# Side-chain changes in a minibinder modelled on RuvC

The binder covers a surface of the crossover junction endodeoxyribonuclease RuvC, from a Paracoccaceae bacterium, formed by several helices, a glycine-rich loop and the end of a strand. It is an 85-residue helical protein that faces this surface mainly with helices 2 and 3. All structures and outcomes described here are computed, and none has been tested in the laboratory.

Target sequence: MKIIGIDPGLTKTGWGIIEARGQNYTYIDCGVIAPRETDISKKLLTIFTKLTDVIEDFKPETAAVEKTFINKDAANSLKLGYAGAMALLAPSKAGLEVSQYAPNTIKNAVVGLGHATKDQVEYMIRAQLKGFQNKGHDSTDALAIALTHSLLSPQINIQISCN

Starting binder sequence: NDDSPGTIAALQAQAAAVINKIAAVMRAQGMEMSETYRQNNINLAAKMTTSKELRERVRFLRVVLKGKRKELIEWRRRRRALGLQ

Here is the predicted structure of the unmutated complex.
């Protein structure tokens, strides 16, 4: 099963594509969307459009998105929520089932520690994904979201059982 | 770099032993290690074909174990501060 993981952000949105076959995970590709526009609505259009292009190019079968965390800065939390909405909308428009995972859920699933460091996440991505090519932390975090989905999703586990 | 089958098997056994220690620390907090997590980590070590990969794997699992032991200590301190067992 081909899975897209999305790490939303207005400054940088990470995406990553993996193939899950049984307990074997293969790296397909990853990248970062960094809008150059200053206007927030144009940033959101860029994120949506480029995620749609990635989905059309790779044709993943399901999507996983990291939940945005609400912090003490309500204005910044709202802006992160806008980016998260584009990360949900693009795969939904393509007809994909979309799952959301909290950051600590991702770190626990991948590393075994809810507050794992970025280096610990990267080690596990390198160890788990055959053919992994590191293109920075944002895209590695997106691959971790995709891997979490393959480990925790009932739909993926059901397909593994039928094989 | 000794990649003999005996060395590979010994390093795989060390990885499994550390996974079991992580599970024991989790049980001390009243948690059970998920079978998915256990099986994923066992399968990962079983796929490794060099002693270099497996030594790095054992080192990583020991870092996870250290992190889990630190969480247990902090969890016990928090419970004592709240008057819990």
């Amino acid at each position: 099963m081909k899975i897209i993981g999305i790490d939303p952000g207005l400054t940088k949105t990470g995406w990553g594509i993996i193939e899950a076959r049984g307990q074997n995970y293969t790296y397909i590709d990853c990248g970062v969307i960094a809008p150059r526009e200053t206007d927030i609505s144009k940033k959101l259009l860029t994120i949506f459009t480029k995620l749609t292009d990635v989905i059309e190019d790779f044709k993943p079968e399901t999507a996983a998105v990291e939940k945005t965390f609400i912090n003490k800065d309500a204005a910044n939390s709202l802006k992160l929520g806008y980016a998260g909405a584009m990360a949900l909308l693009a795969p939904s428009k393509a007809g994909l089932e979309v799952s959301q995972y909290a950051p600590n859920t991702i770190k626990n699933a991948v590393v075994g520690l809810g507050h794992a460091t970025k280096d610990q996440v990267e080690y596990m991505i390198r160890a788990q994904l055959k053919g992994f090519q590191n293109k920075g932390h944002d895209s590695t975090d997106a691959l971790a979201i995709a891997l979490t989905h393959s480990l925790l999703s009932p739909q993926i586990n059901i397909q593994i059982s039928c094989n | 770099n000794d990649d003999s089958p005996g060395t590979i098997a010994a390093l795989q056994a060390q990885a499994a032993a550390v996974i079991n220690k992580i599970a024991a620390v989790m049980r001390a907090q009243g948690m059970e290690m998920s079978e998915t997590y256990r099986q994923n980590n066992i399968n990962l070590a079983a796929k490794m074909t060099t002693s270099k990969e497996l030594r790095e794997r054992v080192r990583f699992l020991r870092v996870v174990l250290k992190g889990k032991r630190k969480e247990l200590i902090e969890w016990r301190r928090r419970r004592r501060a709240l008057g819990l067992q």

Each step alters the parent sequence, the best design up to that point, and is compared with it. Changes always refer to binder residues.

## Helix 2 and the edge near target Q23

Step 1 combines V25->T and Q29->M in helix 1 with Q39->R in helix 2. V25 and Q29 make no lasting contact with the target, and Q39 only grazes target Q23. The predicted verdict on these changes is improved binding, and all three enter the parent sequence. R39 lies against target Q23, and binder Y37 gains contact with target V111, while T25 and M29 stay off the interface. The longer arginine may reach the edge of the site more easily, but the gain cannot be assigned to any one change.

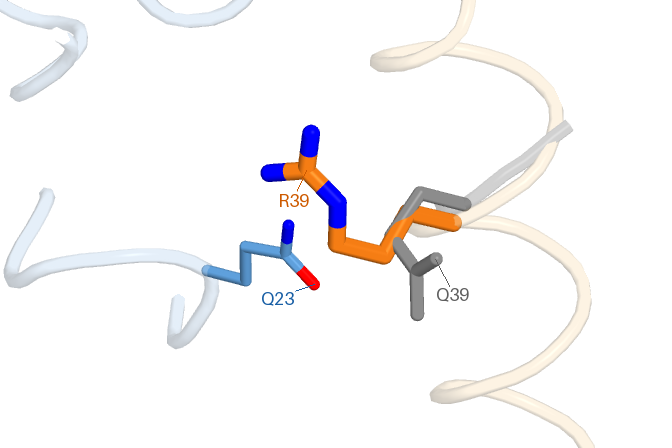
Q39->R beside target Q23, with the old side chain in gray, the new one in orange and the target's residues in blue. Here and below, any dashes link polar atoms that lie close in one sampled model; some don't hold up in repeat predictions, and the text doesn't count them.

Step 2 examines R39->Y, replacing the arginine that rests on target Q23. Predicted binding is greatly diminished, and arginine stays. The tyrosine contacts target I160 instead, and binder E56 loses its contact with target Y123. A rigid ring at this edge may seat the binder less well, which would account for a loss elsewhere in the interface.

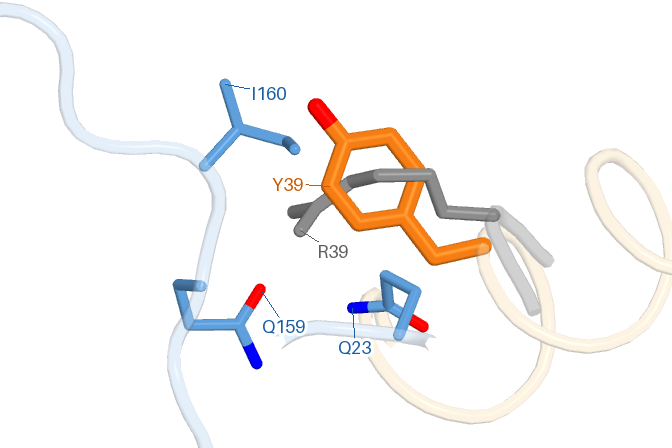
R39->Y with target Q23, Q159 and I160.

## Helix 3 and the patch around target Y123

Step 3 makes V58->I at a helix 3 position with no regular target contact. In the predicted comparison, the advantage goes to the parent sequence, which is retained. Isoleucine does not reach the target either, so the contacts leave the result unexplained.

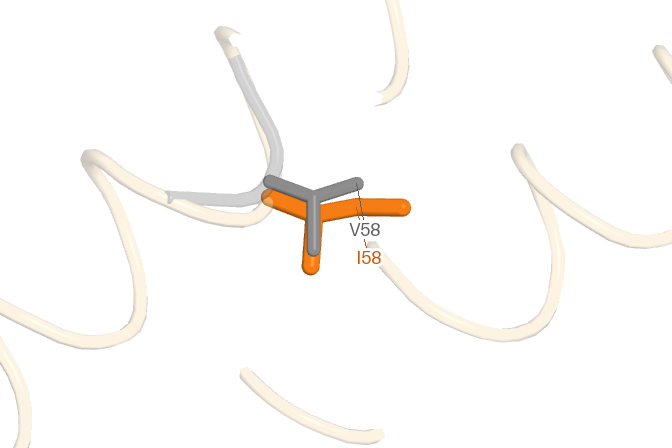
V58->I, with no target residue close enough to be drawn.

Step 4 makes R57->F next door, where the arginine only brushes target Y123 and M124. For predicted binding, this change is strongly beneficial, and it is carried forward. F57 settles against both residues, and its backbone forms a hydrogen bond with Y123. Binder L44 also gains contact with target M124, and binder V64 with target G112. Because the change is made alone, the gain belongs to it. Tyrosine and methionine offer a largely nonpolar surface, which a phenyl ring probably covers better than a flexible, charged side chain.

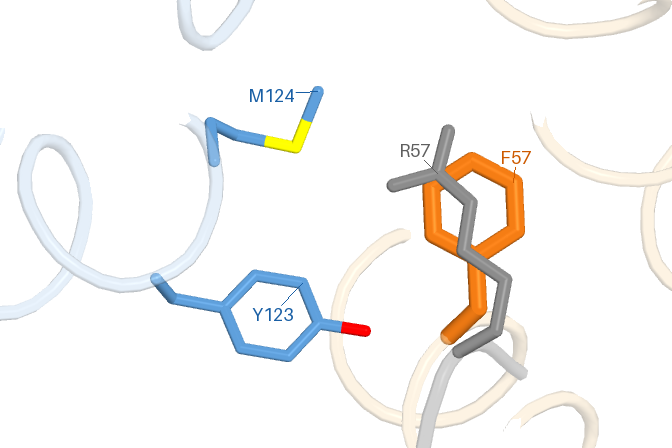
R57->F with target Y123 and M124.

## The loop around target L113

Step 5 pairs G67->M in helix 3 with G83->K in the binder's tail. G67 sits just within reach of target L113, and G83 is away from the interface. The computed verdict is essentially unchanged binding, so neither change is kept. M67 leans on L113 and K83 finds no partner, while binder L44 and V64 lose the contacts gained in step 4. The added nonpolar contact may simply be offset by these losses.

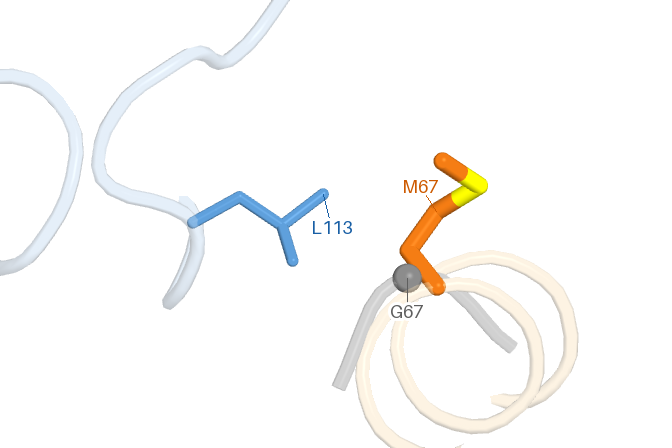
G67->M beside target L113.

Step 6 examines L44->N together with K68->R. L44, in helix 2, lies across target M124, A127 and Q128. K68, in helix 3, rests on target L113 and donates a hydrogen bond to the backbone of G112. Modelled binding is diminished, and the pair is discarded. N44 forms a hydrogen bond with Q128 but no longer touches M124 or A127. R68 keeps the lysine's contacts and adds a hydrogen bond to target N108. The new polar contacts probably fail to repay the loss of leucine's nonpolar cover, although the two changes are not separated.

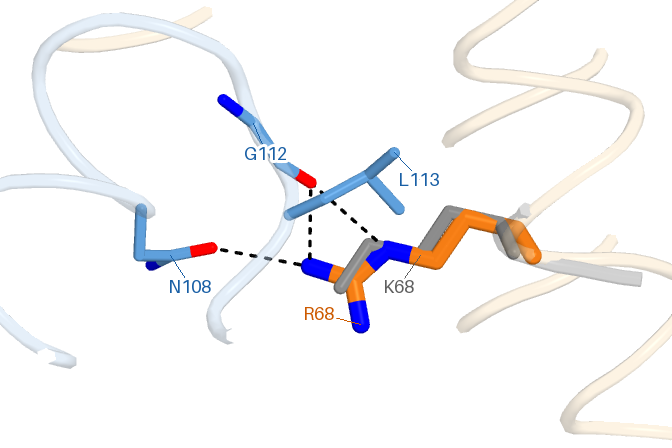
K68->R with target N108, G112 and L113.

Step 7 combines V64->L with K68->Q. V64 fits against target G112 and L113, the same residues that K68 engages. Between variant and parent sequence, the predicted advantage lies with the parent by a wide margin, and it stands. L64 contacts target V111, L113 and Q120 but leaves G112, and Q68 touches L113 without the backbone hydrogen bond. In helix 2, T36 loses target L151 and R39 loses target Q23. The larger leucine may push the binder out of position, though the glutamine could also contribute.

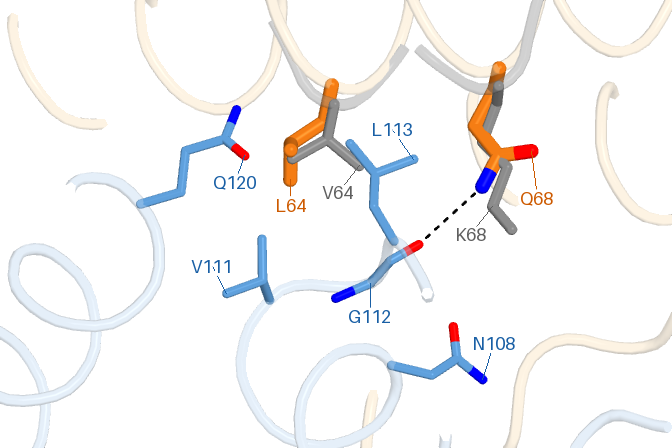
V64->L and K68->Q with target N108, V111, G112, L113 and Q120.

## Outlying positions and the rim of the interface

Step 8 introduces A9->R and Q12->R in helix 1 and I73->A in helix 3. None of the original residues holds a contact with the target. For predicted binding, the set is neutral, and it is not adopted. The replacements also stay clear of the target, which probably explains why the added charge and lost bulk matter so little.

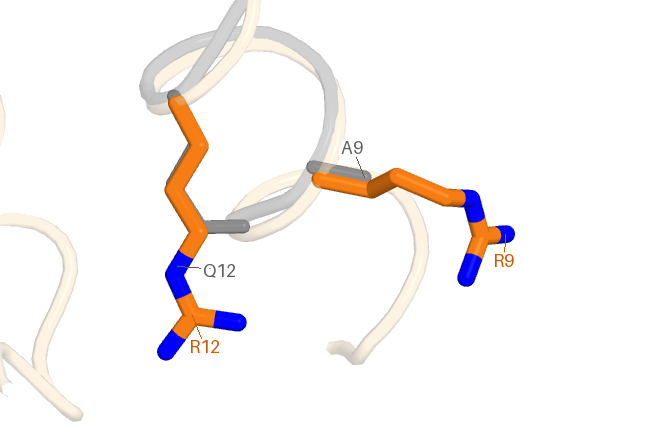
A9->R and Q12->R, with no target residue close enough to be drawn.

Step 9 makes Q14->E, R39->Q and V63->G. Q14, in helix 1, is off the interface, R39 lies against target Q23, and V63, in helix 3, skims target Q120. The verdict is about the same predicted binding, and the parent sequence is kept. E14 has no target partner, Q39 grazes Q23, and G63 makes only faint contact with target L113 and Q120. Since glutamine returns to position 39 at no evident cost, arginine there appears dispensable.

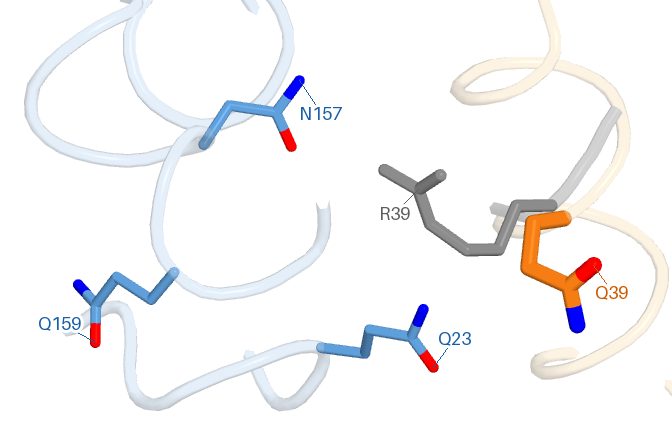
R39->Q with target Q23, N157 and Q159.

Step 10 examines V58->I again, now beside F57, with the valine still making no regular target contact. Computed binding is essentially unaffected, and valine remains. I58 again misses the target. The penalty of step 3 does not recur, but isoleucine helps in neither background.

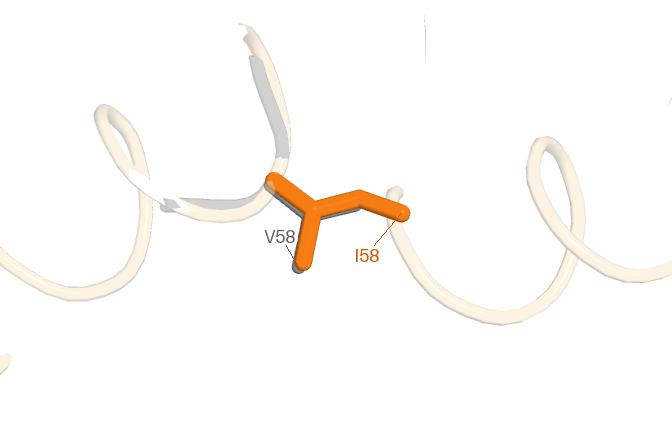
V58->I, with no target residue near enough to be shown.

## Contacts on either side of the central patch

Step 11 joins R39->K, at the contact with target Q23, to V64->H, at the contact with target G112 and L113. In the predicted comparison, the parent sequence holds a large advantage and is retained. K39 loses touch with the target, while H64 still meets G112 and L113. Binder K47 loses its hydrogen bond to target N24, K68 loses its bond to the G112 backbone, and F60 leaves target V111. As in step 7, a larger residue at position 64 accompanies losses well beyond its own site. This suggests a tight space, although both steps include a second change.

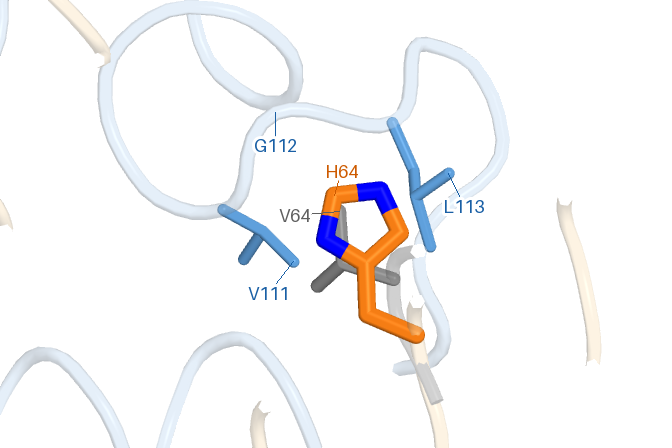
V64->H with target V111, G112 and L113.

Step 12 makes K47->N in helix 2 and E71->N in helix 3. K47 forms hydrogen bonds with target N24 and the backbone of Q23, and E71 rests against target H115. For predicted binding, the pair is detrimental, and it is dropped. N47 only just reaches N24, and N71 has no lasting target contact. Asparagine is uncharged and shorter than either original residue, so it probably cannot span these gaps. How the loss divides between the two positions is unknown.

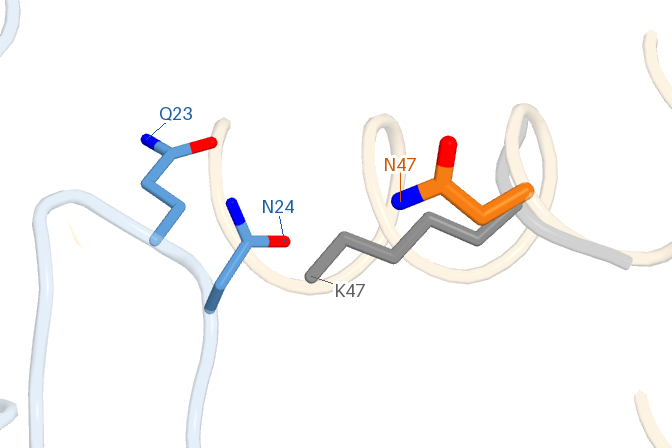
K47->N with target Q23 and N24.

Step 13 combines G30->N, in the loop after helix 1, with K68->S. G30 does not engage the target, whereas K68 lies on target L113 and bonds to the G112 backbone. The predicted verdict is improved binding, and both changes join the parent sequence. N30 stays off the target, and S68 retains only slight contact with G112 and L113. However, binder M26 and M31 now meet target N108, and M33 meets target T105, while R39 leaves target Q23 and L44 leaves target M124. A rearrangement of the binder loop may bring these methionines onto the target, but neither change is tested alone.

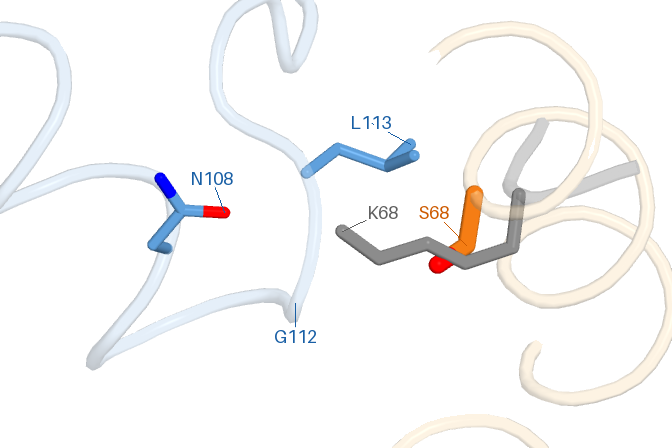
K68->S with target N108, G112 and L113.

## The inner face of helix 3

Step 14 examines F57->L, F60->A and S68->A together. Both phenylalanines cover target Y123 and M124, F60 also reaches target Q120, and S68 brushes target G112 and L113. Predicted binding is diminished, and the changes are set aside. The binder shifts, with L57 moving to target A127, A60 keeping Y123 and M124 but losing Q120, and A68 touching L113. The methionine contacts gained in step 13 disappear, although binder M26, T36 and Y37 find target L113, L152 and V110, respectively. Removing both rings probably loosens the anchor that fixes the binder's position.

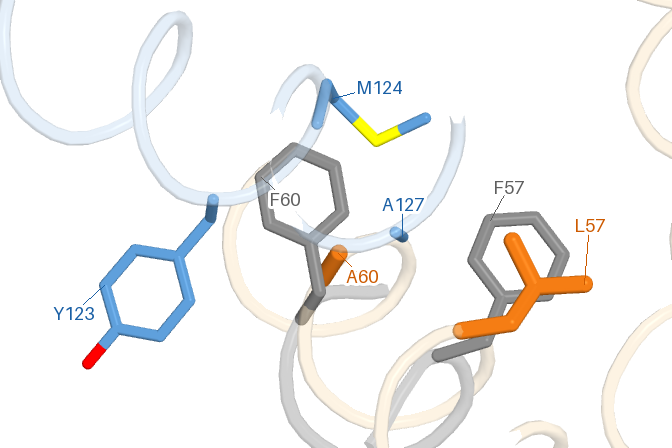
F60->A and F57->L with target Y123, M124 and A127, the old binder being laid onto the new pose.

Step 15 makes R39->Q and S68->K. In this parent sequence, R39 has no consistent target contact and S68 lightly touches target G112 and L113. The computed comparison is roughly a tie, so the parent sequence stands. Q39 grazes target Q159. K68 regains L113 and the hydrogen bond to the G112 backbone, and it also bonds to target N108, which binder M26 no longer touches. The lysine and methionine contacts may be alternatives of similar value. Restoring lysine does not erase the gain of step 13, which hints that G30->N contributes more than the serine.

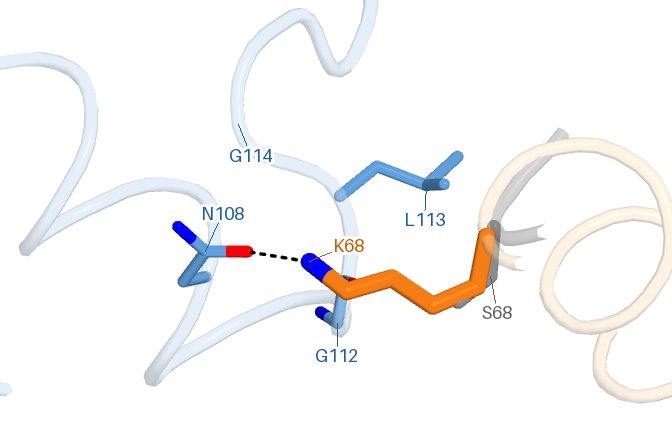
S68->K with target N108, G112, L113 and G114.

## The complex and the preferences of the site

The best design overall is that of step 13, carrying V25->T, Q29->M, G30->N, Q39->R, R57->F and K68->S. It is predicted to bind far better than the starting design, and its interface is modelled with confidence.

Final binder sequence: NDDSPGTIAALQAQAAAVINKIAATMRAMNMEMSETYRRNNINLAAKMTTSKELREFVRFLRVVLKGSRKELIEWRRRRRALGLQ

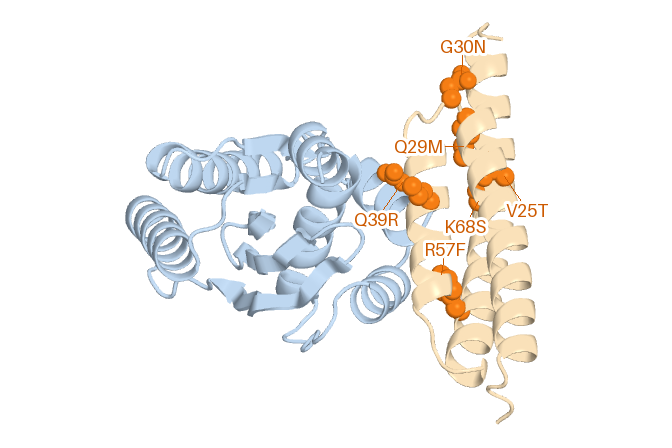
The whole final complex, with the target in pale blue, the binder in pale orange and the side chains that differ from the start as orange spheres.

The predictions favor a nonpolar center, with binder F57 and F60 over target Y123 and M124, and binder L44 against target A127 and Q128. The evidence is clearest for the ring at position 57. They also favor a compact valine at position 64, against target V111, G112 and L113. Binder M26, M31 and M33 extend the modelled interface over the target helix bearing T105 and N108.

Around this center, the favored design has polar side chains long enough to reach their partners. K47 bonds to target Q23 and N24, and E71 to the backbone of target G114 and H115. Binder Y37, N40 and N43 add hydrogen bonds to the target's V111 backbone, Q128 and Q23, respectively, although these positions are never varied. Position 39 accepts arginine or glutamine, and position 68 serine or lysine.

The predictions argue against tyrosine at position 39. Less directly, because the changes come in groups, they also disfavor larger residues at 64, a small polar residue at 44, shorter side chains at 47 and 71, and the loss of the aromatic pair at 57 and 60.